Side-chain replacements in a minibinder against an Actinomycetes AAA family ATPase

The site on this AAA family ATPase from Actinomycetes poses a mixed chemical problem. Its largely helical surface sets leucine, isoleucine and aromatic side chains among charged groups, hydroxyls and exposed backbone. A binder has to cover the nonpolar parts while giving partners to the polar groups it buries.

Target sequence: MSGHLTLTGRRTLVVEGCDGVGKTTLATRLAQDHGFTFVHSPRTPDHLDLAGRYRELLDRPGLLVLDRCFLSELVYGPLLRGRSRITWAQAIDLAEAVVARDGAFLHLTAPPTVIQQRLHQRDGQSAELAEVTALVASYQRVFDALASYCPVETIDTTSTGLPPARQASPVPQQTPPRAH

Starting binder sequence: MRRHKSRRQRSFEAAMARAGAFADLRRRMSRALNEMEAAGVSAEAFEDALGDIGEDIREENGSDEDIEVVIRKKSRPFLRQFRERMRRRRRRR

This is the structural model for those sequences.
């Protein structure tokens, strides 16, 4: 019973979801098994144009799989820096750019308790269940808002056994948690 | 009471309320699409309904650049889909 969204014909896949849900693991498998080029989210200082950096990335040729994208800024920007560096208008324009490349979003989700366990096993610390629950819900809201603009496939990673890979540390190396 | 620590939480909660409003906008437009197609109304009537839904969202959430852009851009695919469905209905037996 699959067939809502397939990899056939897709030139761009954007893997999104909260930390601990299995994004990097899936993106790595797509690159290894299906010929996608693995793309890291651009590292962009706060004073530079993050939306512009994503647009440049989407101009690259070939099959691309993005491990996280501009949608994570809509979620984590407010939490980590008090605001998103990308507006909804920009996010919709970028989502349309993904579609123009025959792209789709892969929305990874899992029960918050499962994600909490995975993060504990990976990091040795327990994330607060309430925080994980809020992050899971926030991605659901973002994707619910985007559903009419772009193809979205929701993947429940509980049963797939996709543990979180040690990501290139979307957090550790950029976490001089300097928030003001 | 809570000063600096709650600033980021307030920002996060506001951002999620905004995402929720846009998700609600989509759901309302999707419901209108299904109901009004079934009722056989004109594309013009459906477009007016999309406008009414957009106005409700502005009243509930205020108006700014993002809200205006989202309402406009979200309306286009629903209107296109409505017209496509009406063409298919006219071809059915």
């Amino acid at each position: 019973m699959s067939g809502h969204l397939t990899l056939t014909g897709r030139r761009t896949l954007v893997v999104e979801g909260c930390d601990g849900v299995g994004k990097t693991t899936l993106a790595t498998r797509l690159a290894q098994d299906h010929g996608f080029t693995f793309v890291h989210s651009p590292r962009t200082p706060d004073h530079l144009d993050l939306a512009g950096r994503y647009r440049e990335l989407l101009d690259r040729p070939g099959l691309l799989v993005l491990d996280r994208c501009f949608l994570s800024e809509l979620v984590y920007g407010p939490l980590l820096r008090g605001r998103s560096r990308i507006t909804w208008a920009q996010a919709i324009d970028l989502a349309e750019a993904v579609v123009a490349r025959d792209g789709a979003f892969l929305h990874l989700t899992a029960p918050p308790t499962v994600i909490q366990q995975r993060l504990h096993q990976r990091d040795g610390q327990s994330a607060e269940l309430a925080e994980v629950t809020a992050l899971v819900a926030s991605y659901q809201r973002v994707f619910d808002a985007l559903a009419s603009y772009c193809p979205v496939e929701t993947i429940d990673t509980t049963s797939t056994g996709l543990p979180p890979a040690r990501q290139a540390s979307p957090v550790p190396q950029q976490t001089p948690p300097r928030a003001h | 009471m809570r000063r600096h620590k709650s600033r980021r939480q307030r920002s996060f909660e506001a951002a999620m309320a905004r995402a929720g409003a846009f998700a609600d906008l989509r759901r309302r437009m999707s419901r209108a699409l299904n109901e009004m197609e079934a009722a056989g109304v004109s594309a013009e009537a459906f477009e007016d309904a999309l406008g009414d839904i957009g106005e409700d969202i502005r009243e509930e959430n205020g108006s700014d650049e993002d809200i205006e852009v989202v309402i406009r851009k979200k309306s286009r695919p629903f209107l296109r889909q409505f017209r496509e469905r009406m063409r298919r209905r006219r071809r059915r037996r």

The 93-residue binder meets the site with its first and third helices. All structures and binding outcomes here are computational estimates, and none has been measured. Each step modifies the running best and is compared with it.

Step 1. With lysine in place of the binder's Arg8 and asparagine in place of Arg26, predicted affinity increases. Both lie in helix 1. Arg8 rests on the target's Leu79 and Leu80, whereas lysine lies against Leu80 and Arg81 and hydrogen-bonds to the Leu80 backbone. Asn26 keeps arginine's bond to the target's Asp144 backbone and trades packing on Ala147 and Ser148 for contact with Ala145 and a hydrogen bond to Ser148. The added polar pairing may explain the gain, and both replacements are carried forward.

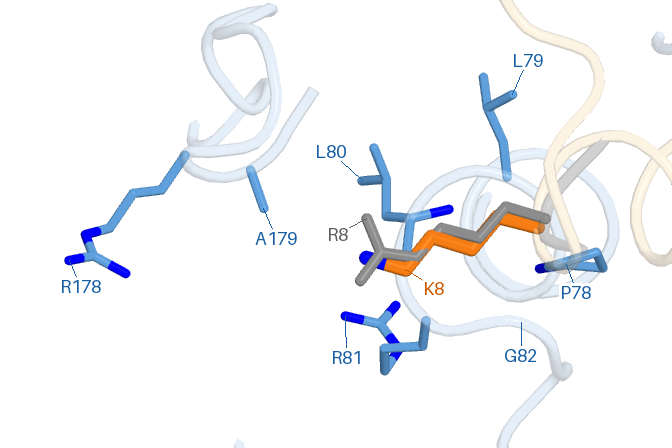
Lysine in place of binder Arg8 near target Leu79, Leu80 and Arg81, with the old side chain gray, the new one orange and target residues blue. The close-ups each come from a single predicted structure, whose polar contacts are dashed; the discussion ignores those that don't recur across predictions.

Step 2. Glycine in place of the binder's Ser11, with lysine in place of Ala15, is predicted to bind far worse. In the running best, both helix 1 residues touch the target's Pro78, and Ser11 hydrogen-bonds to the Gly82 backbone. The variant has no reliable bound structure. Glycine may loosen the helix, or lysine may crowd a space suited to a methyl group. Neither is kept.

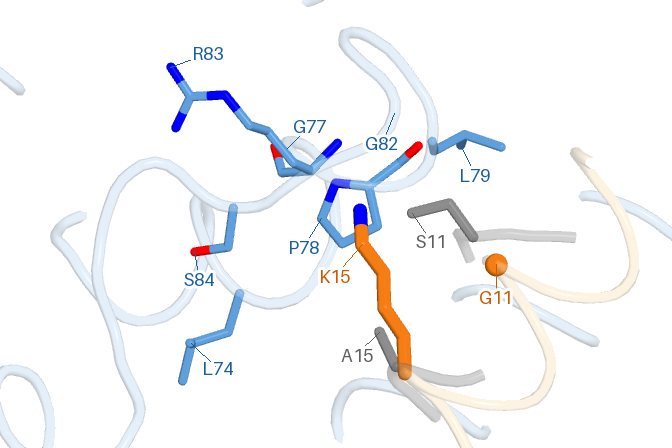
Glycine and lysine in place of binder Ser11 and Ala15, overlaid on the earlier pose near target Pro78 and Gly82.

Step 3. Glutamate in place of the binder's Arg3 and leucine in place of Arg7 are predicted to be harmless. Position 3, in the terminal loop, has no lasting target contact either way. Arg7, in helix 1, only grazes the target's Arg81 and Gly82, so leucine gives up little. The running best stands.

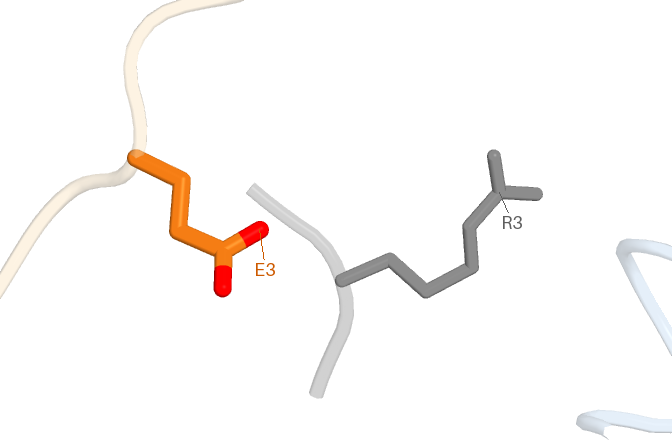
Glutamate in place of binder Arg3, with the old binder overlaid on the new pose and no target residue near enough to draw.

Step 4. Predicted affinity decreases sharply with asparagine in place of the binder's Arg2 and aspartate in place of Phe78. Arg2, in the loop, merely brushes the target's Glu128, while Phe78, in helix 3, lies against Ser148. No dependable pose emerges, and the pair is dropped. Exchanging a large nonpolar ring for a charge is the likelier cause, and could disturb the binder's own packing.

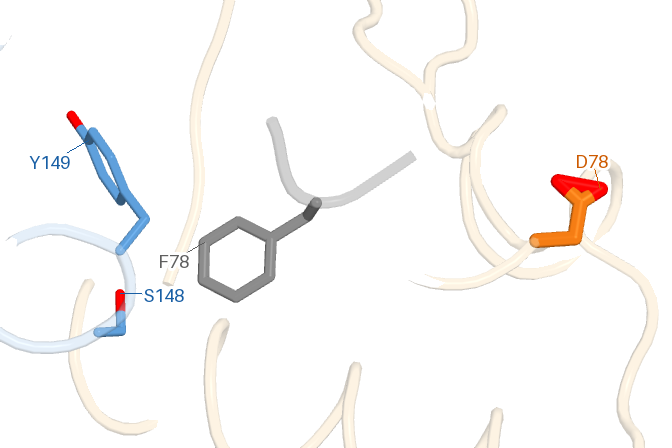
Aspartate in place of binder Phe78, overlaid on the earlier pose beside target Ser148 and Tyr149.

Step 5. The binder is predicted to bind better with glutamate in place of Asp66 and histidine in place of Pro77, both in helix 3. Asp66 only skims the target's Thr87, Trp88 and Ala89, but the longer glutamate packs against Trp88 and hydrogen-bonds to its backbone. Histidine retains proline's contact with the target's Tyr149, adds packing on Ser148 and bonds to that serine's backbone. Removing proline may also steady the helix. Both replacements join the running best.

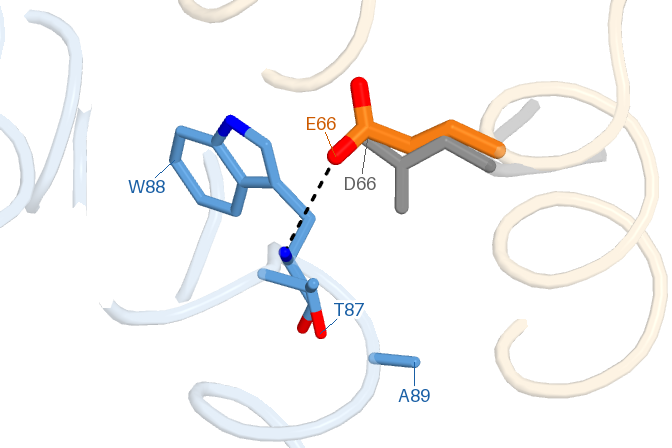
Glutamate in place of binder Asp66, beside target Thr87, Trp88 and Ala89.

Step 6. Leucine in place of the binder's Ala23, with arginine in place of Lys73, is predicted to impair binding severely. Ala23, in helix 1, sits against the target's Asp144 and Ala145; leucine instead touches Ile92, Ala145 and Tyr149. In helix 3, Arg73 keeps lysine's salt bridge to the target's Asp93 but loses its contacts with Ala89, Ile92 and Tyr149. The binder shifts, and its Lys8 leaves the target's Leu80 and Arg81. Leucine may be too bulky here, and the pair is discarded.

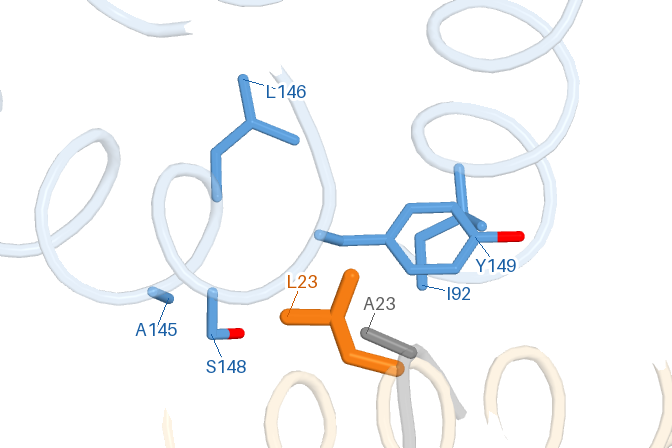
Leucine in place of binder Ala23 near target Ile92, Ala145 and Tyr149, with the old binder overlaid on the new pose.

Step 7. Valine in place of the binder's Lys8 and glutamine in place of Phe78 are together expected to hurt greatly. The complex cannot be modelled with confidence, and neither is retained. Valine cannot reproduce lysine's side-chain hydrogen bonding near the target's Leu80, and glutamine removes the ring beside Ser148. The resemblance to step 4 points toward the loss of Phe78, without isolating it.

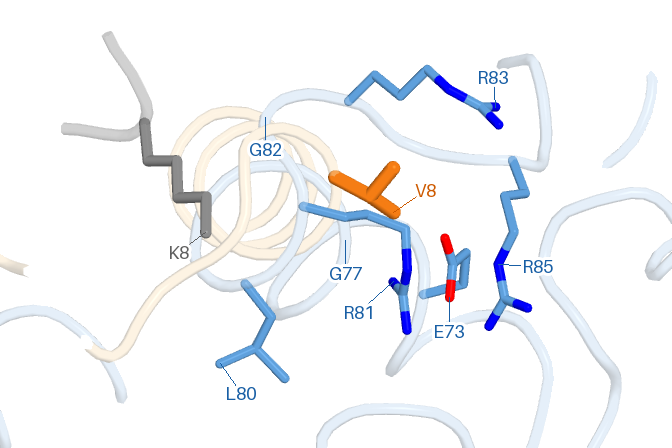
Valine in place of binder Lys8, overlaid on the earlier pose near target Leu80, Arg81 and Gly82.

Step 8. With lysine in place of the binder's Met1 and isoleucine in place of Ala19, predicted affinity decreases. Position 1 stays clear of the target. In helix 1, isoleucine keeps alanine's contacts with the target's Trp88 and Arg141 and adds Val142, but the binder's Phe12 loses Ser138. The branched side chain may prop the helix away from the surface. The running best is unchanged.

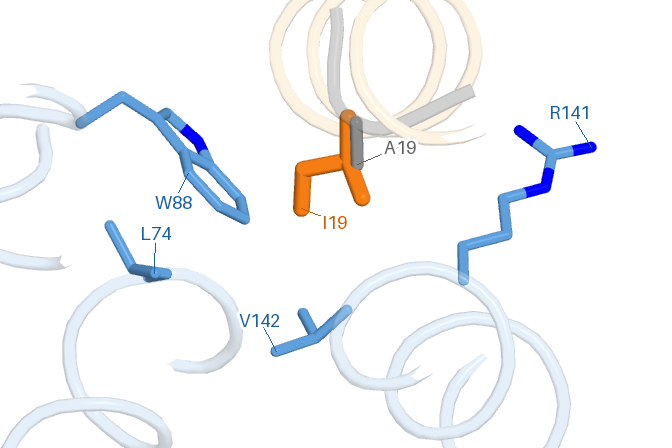
Isoleucine in place of binder Ala19, among target Trp88, Arg141 and Val142.

Step 9. Phenylalanine in place of the binder's Met1, with tryptophan in place of Lys8, leaves predicted binding about the same. Phe1 gains contact with the target's Glu131. Trp8 gives up the hydrogen bond to the target's Leu80 but spreads across Leu79 through Gly82, while the binder's Ser6 bonds to the Leu79 backbone. These gains may offset the lost bond. The pair is not adopted.

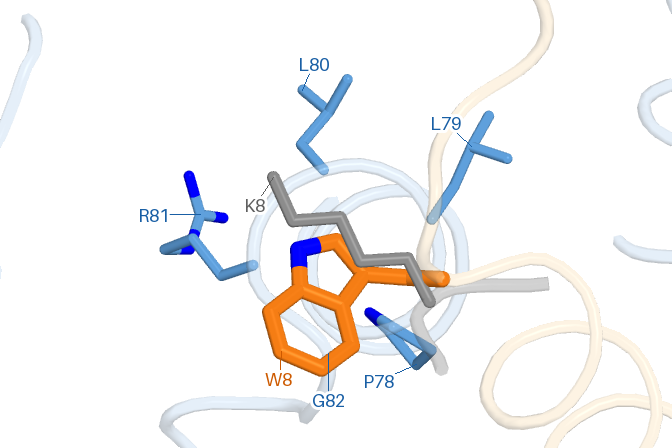
Tryptophan in place of binder Lys8, along target Leu79, Leu80, Arg81 and Gly82.

Step 10. Leucine in place of the binder's Phe12 and tryptophan in place of Lys74 are jointly predicted to be harmful. Phe12, in helix 1, fills a patch formed by the target's Leu79, Ala134, Leu135 and Ser138, which leucine scarcely reaches. In helix 3, Trp74 exchanges hydrogen bonds to the target's Ala145 and Tyr149 for packing across Ile92, Ala145 and Tyr149. The binder's Asn26 also loses its bonds to Asp144 and Ser148. Either an underfilled patch or tryptophan's bulk could be responsible, and neither replacement is kept.

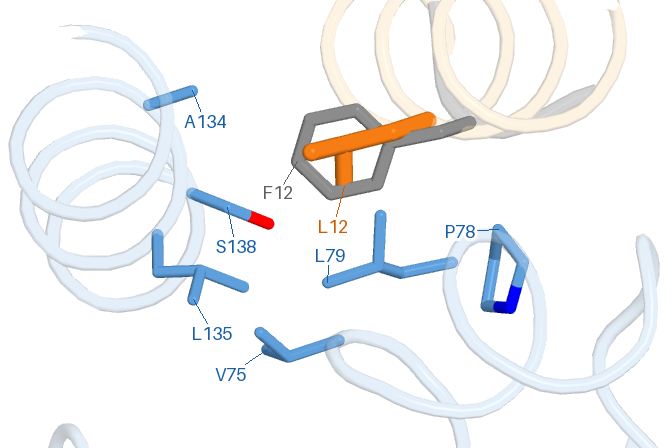
Leucine in place of binder Phe12, near target Leu79, Ala134, Leu135 and Ser138.

Step 11. The binder is predicted to bind much worse with leucine in place of Ala23 and asparagine in place of His77. Leu23 leaves the target's Asp144 for Ile92, and Asn77 loses histidine's hold on Ser148 and Tyr149. As in step 6, the pose moves and the binder's Lys8 parts from the target's Leu80 and Arg81. The recurrence suggests that position 23 has little spare room. The variant is set aside.

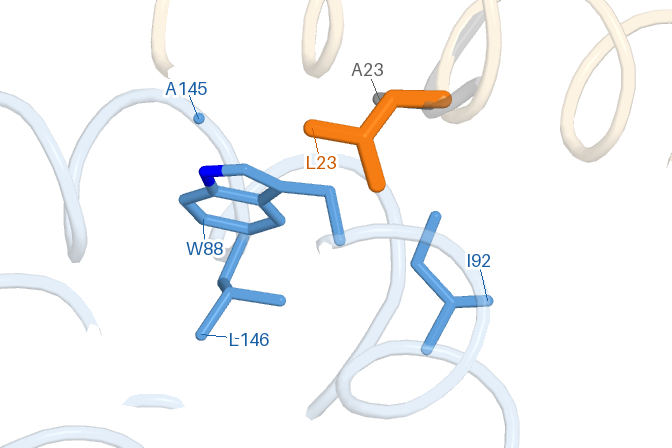
Leucine in place of binder Ala23 near target Ile92 and Ala145, with the old binder overlaid on the new pose.

Step 12. Aspartate in place of the binder's Met16, with phenylalanine in place of Lys74, is predicted to improve binding. Met16, in helix 1, touches the target's Ser138 and makes a backbone hydrogen bond with Arg141. Aspartate adds a hydrogen bond to the serine and forms a salt bridge with the arginine. Phe74 gives up lysine's hydrogen bonds but covers the target's Ile92 and Tyr149. Each side chain plausibly suits its surroundings, and both are carried forward.

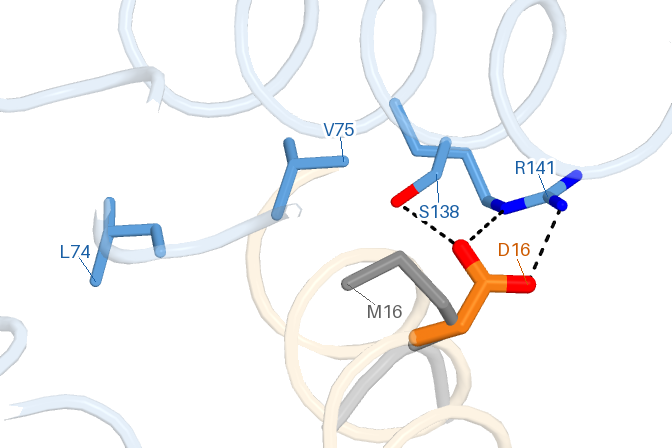
Aspartate in place of binder Met16, beside target Ser138 and Arg141.

Step 13. Predicted affinity holds roughly steady with leucine in place of the binder's Phe22 and aspartate in place of Glu66. Leucine, in helix 1, still rests on the target's Trp88. Asp66 now packs against Thr87 and Trp88 and bonds to the backbone of Trp88 and Ala89. Either acid seems to serve, hinting that histidine mattered more in step 5. The running best stays.

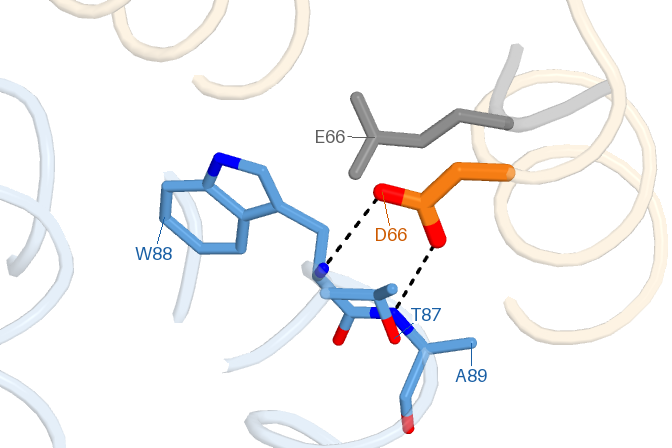
Aspartate in place of binder Glu66, beside target Thr87, Trp88 and Ala89.

Step 14. Tyrosine in place of the binder's Phe12 and serine in place of Phe22 are together expected to hurt. Tyrosine keeps the target's Leu79 and hydrogen-bonds to Ser138 and the Ala134 backbone, but no longer packs against Ala134, Leu135 or Ser138. Serine still touches Trp88, though with less surface, and the binder's Ala19 loses Trp88 and Arg141. The new bonds apparently fail to repay the lost packing, so the pair is dropped.

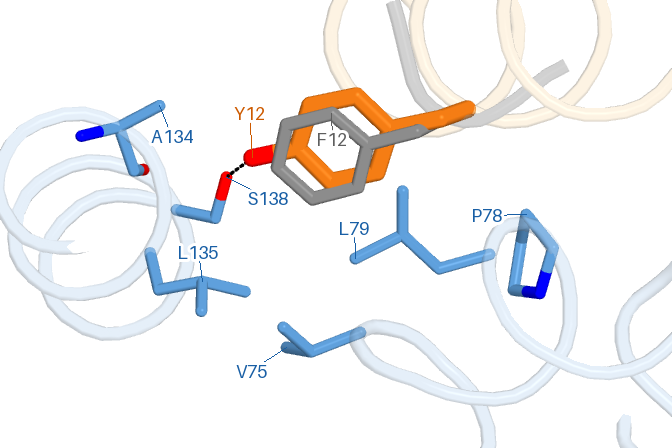
Tyrosine in place of binder Phe12, near target Leu79, Ala134 and Ser138.

Step 15. Arginine in place of the binder's Lys73 and leucine in place of Gln81 are predicted to be harmless. Arginine loses the target's Ala89, keeps Ile92, Asp93 and Tyr149, and adds a salt bridge to Glu96. Leu81, also in helix 3, forfeits glutamine's bond to the Ser148 backbone, while the binder's His77 gains one to that serine's side chain. This tolerance of arginine further implicates Leu23 in step 6. Neither replacement is retained.

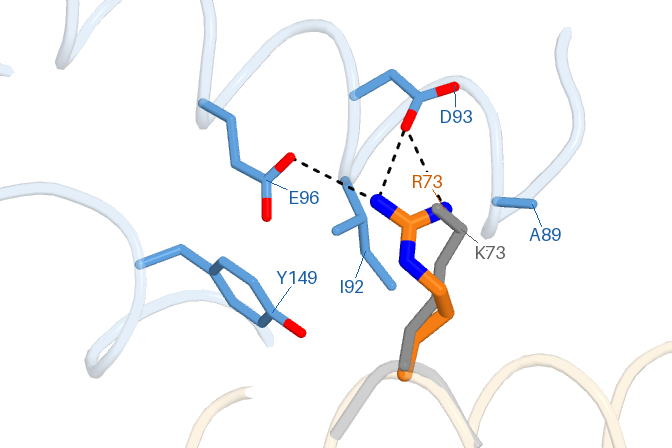
Arginine in place of binder Lys73, near target Ile92, Asp93, Glu96 and Tyr149.

The best design overall comes from step 12 and carries Lys8, Asp16, Asn26, Glu66, Phe74 and His77. It is predicted to bind far better than the starting design, with a confidently modelled interface.

Final binder sequence: MRRHKSRKQRSFEAADARAGAFADLNRRMSRALNEMEAAGVSAEAFEDALGDIGEDIREENGSDEEIEVVIRKFSRHFLRQFRERMRRRRRRR

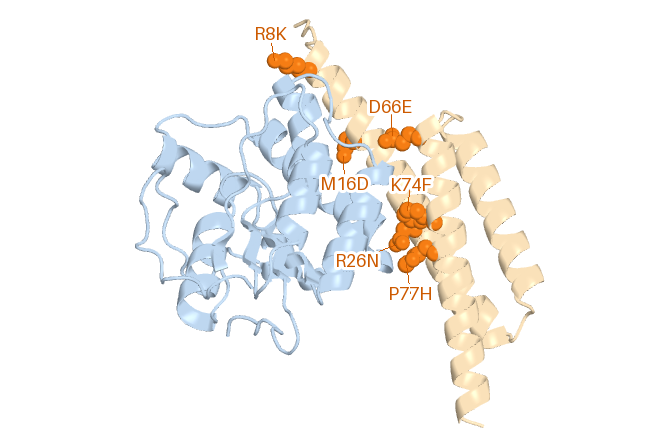
The final complex, with the target pale blue, the binder pale orange and side chains that differ from the start as orange spheres.

Because the replacements come in pairs, individual preferences remain inferences. Along binder helix 1, the predictions favor a long or large side chain at position 8 over the target's Leu80, phenylalanine at 12 against Leu79 and Leu135, and aspartate at 16 facing Ser138 and Arg141. They also favor phenylalanine or leucine at 22 on Trp88 and asparagine at 26 beside Asp144 and Ser148. Ser11 and the alanines at 15, 19 and 23 appear to let this helix sit close.

Along binder helix 3, the predictions favor an acid at 66 by the target's Trp88 backbone, a positive charge at 73 for Asp93, phenylalanine at 74 over Ile92 and Tyr149, and histidine at 77 against Ser148. They weigh against enlarging the close-fitting alanines, especially Ala23, against leucine or tyrosine at binder position 12, and against a polar side chain in place of the binder's Phe78.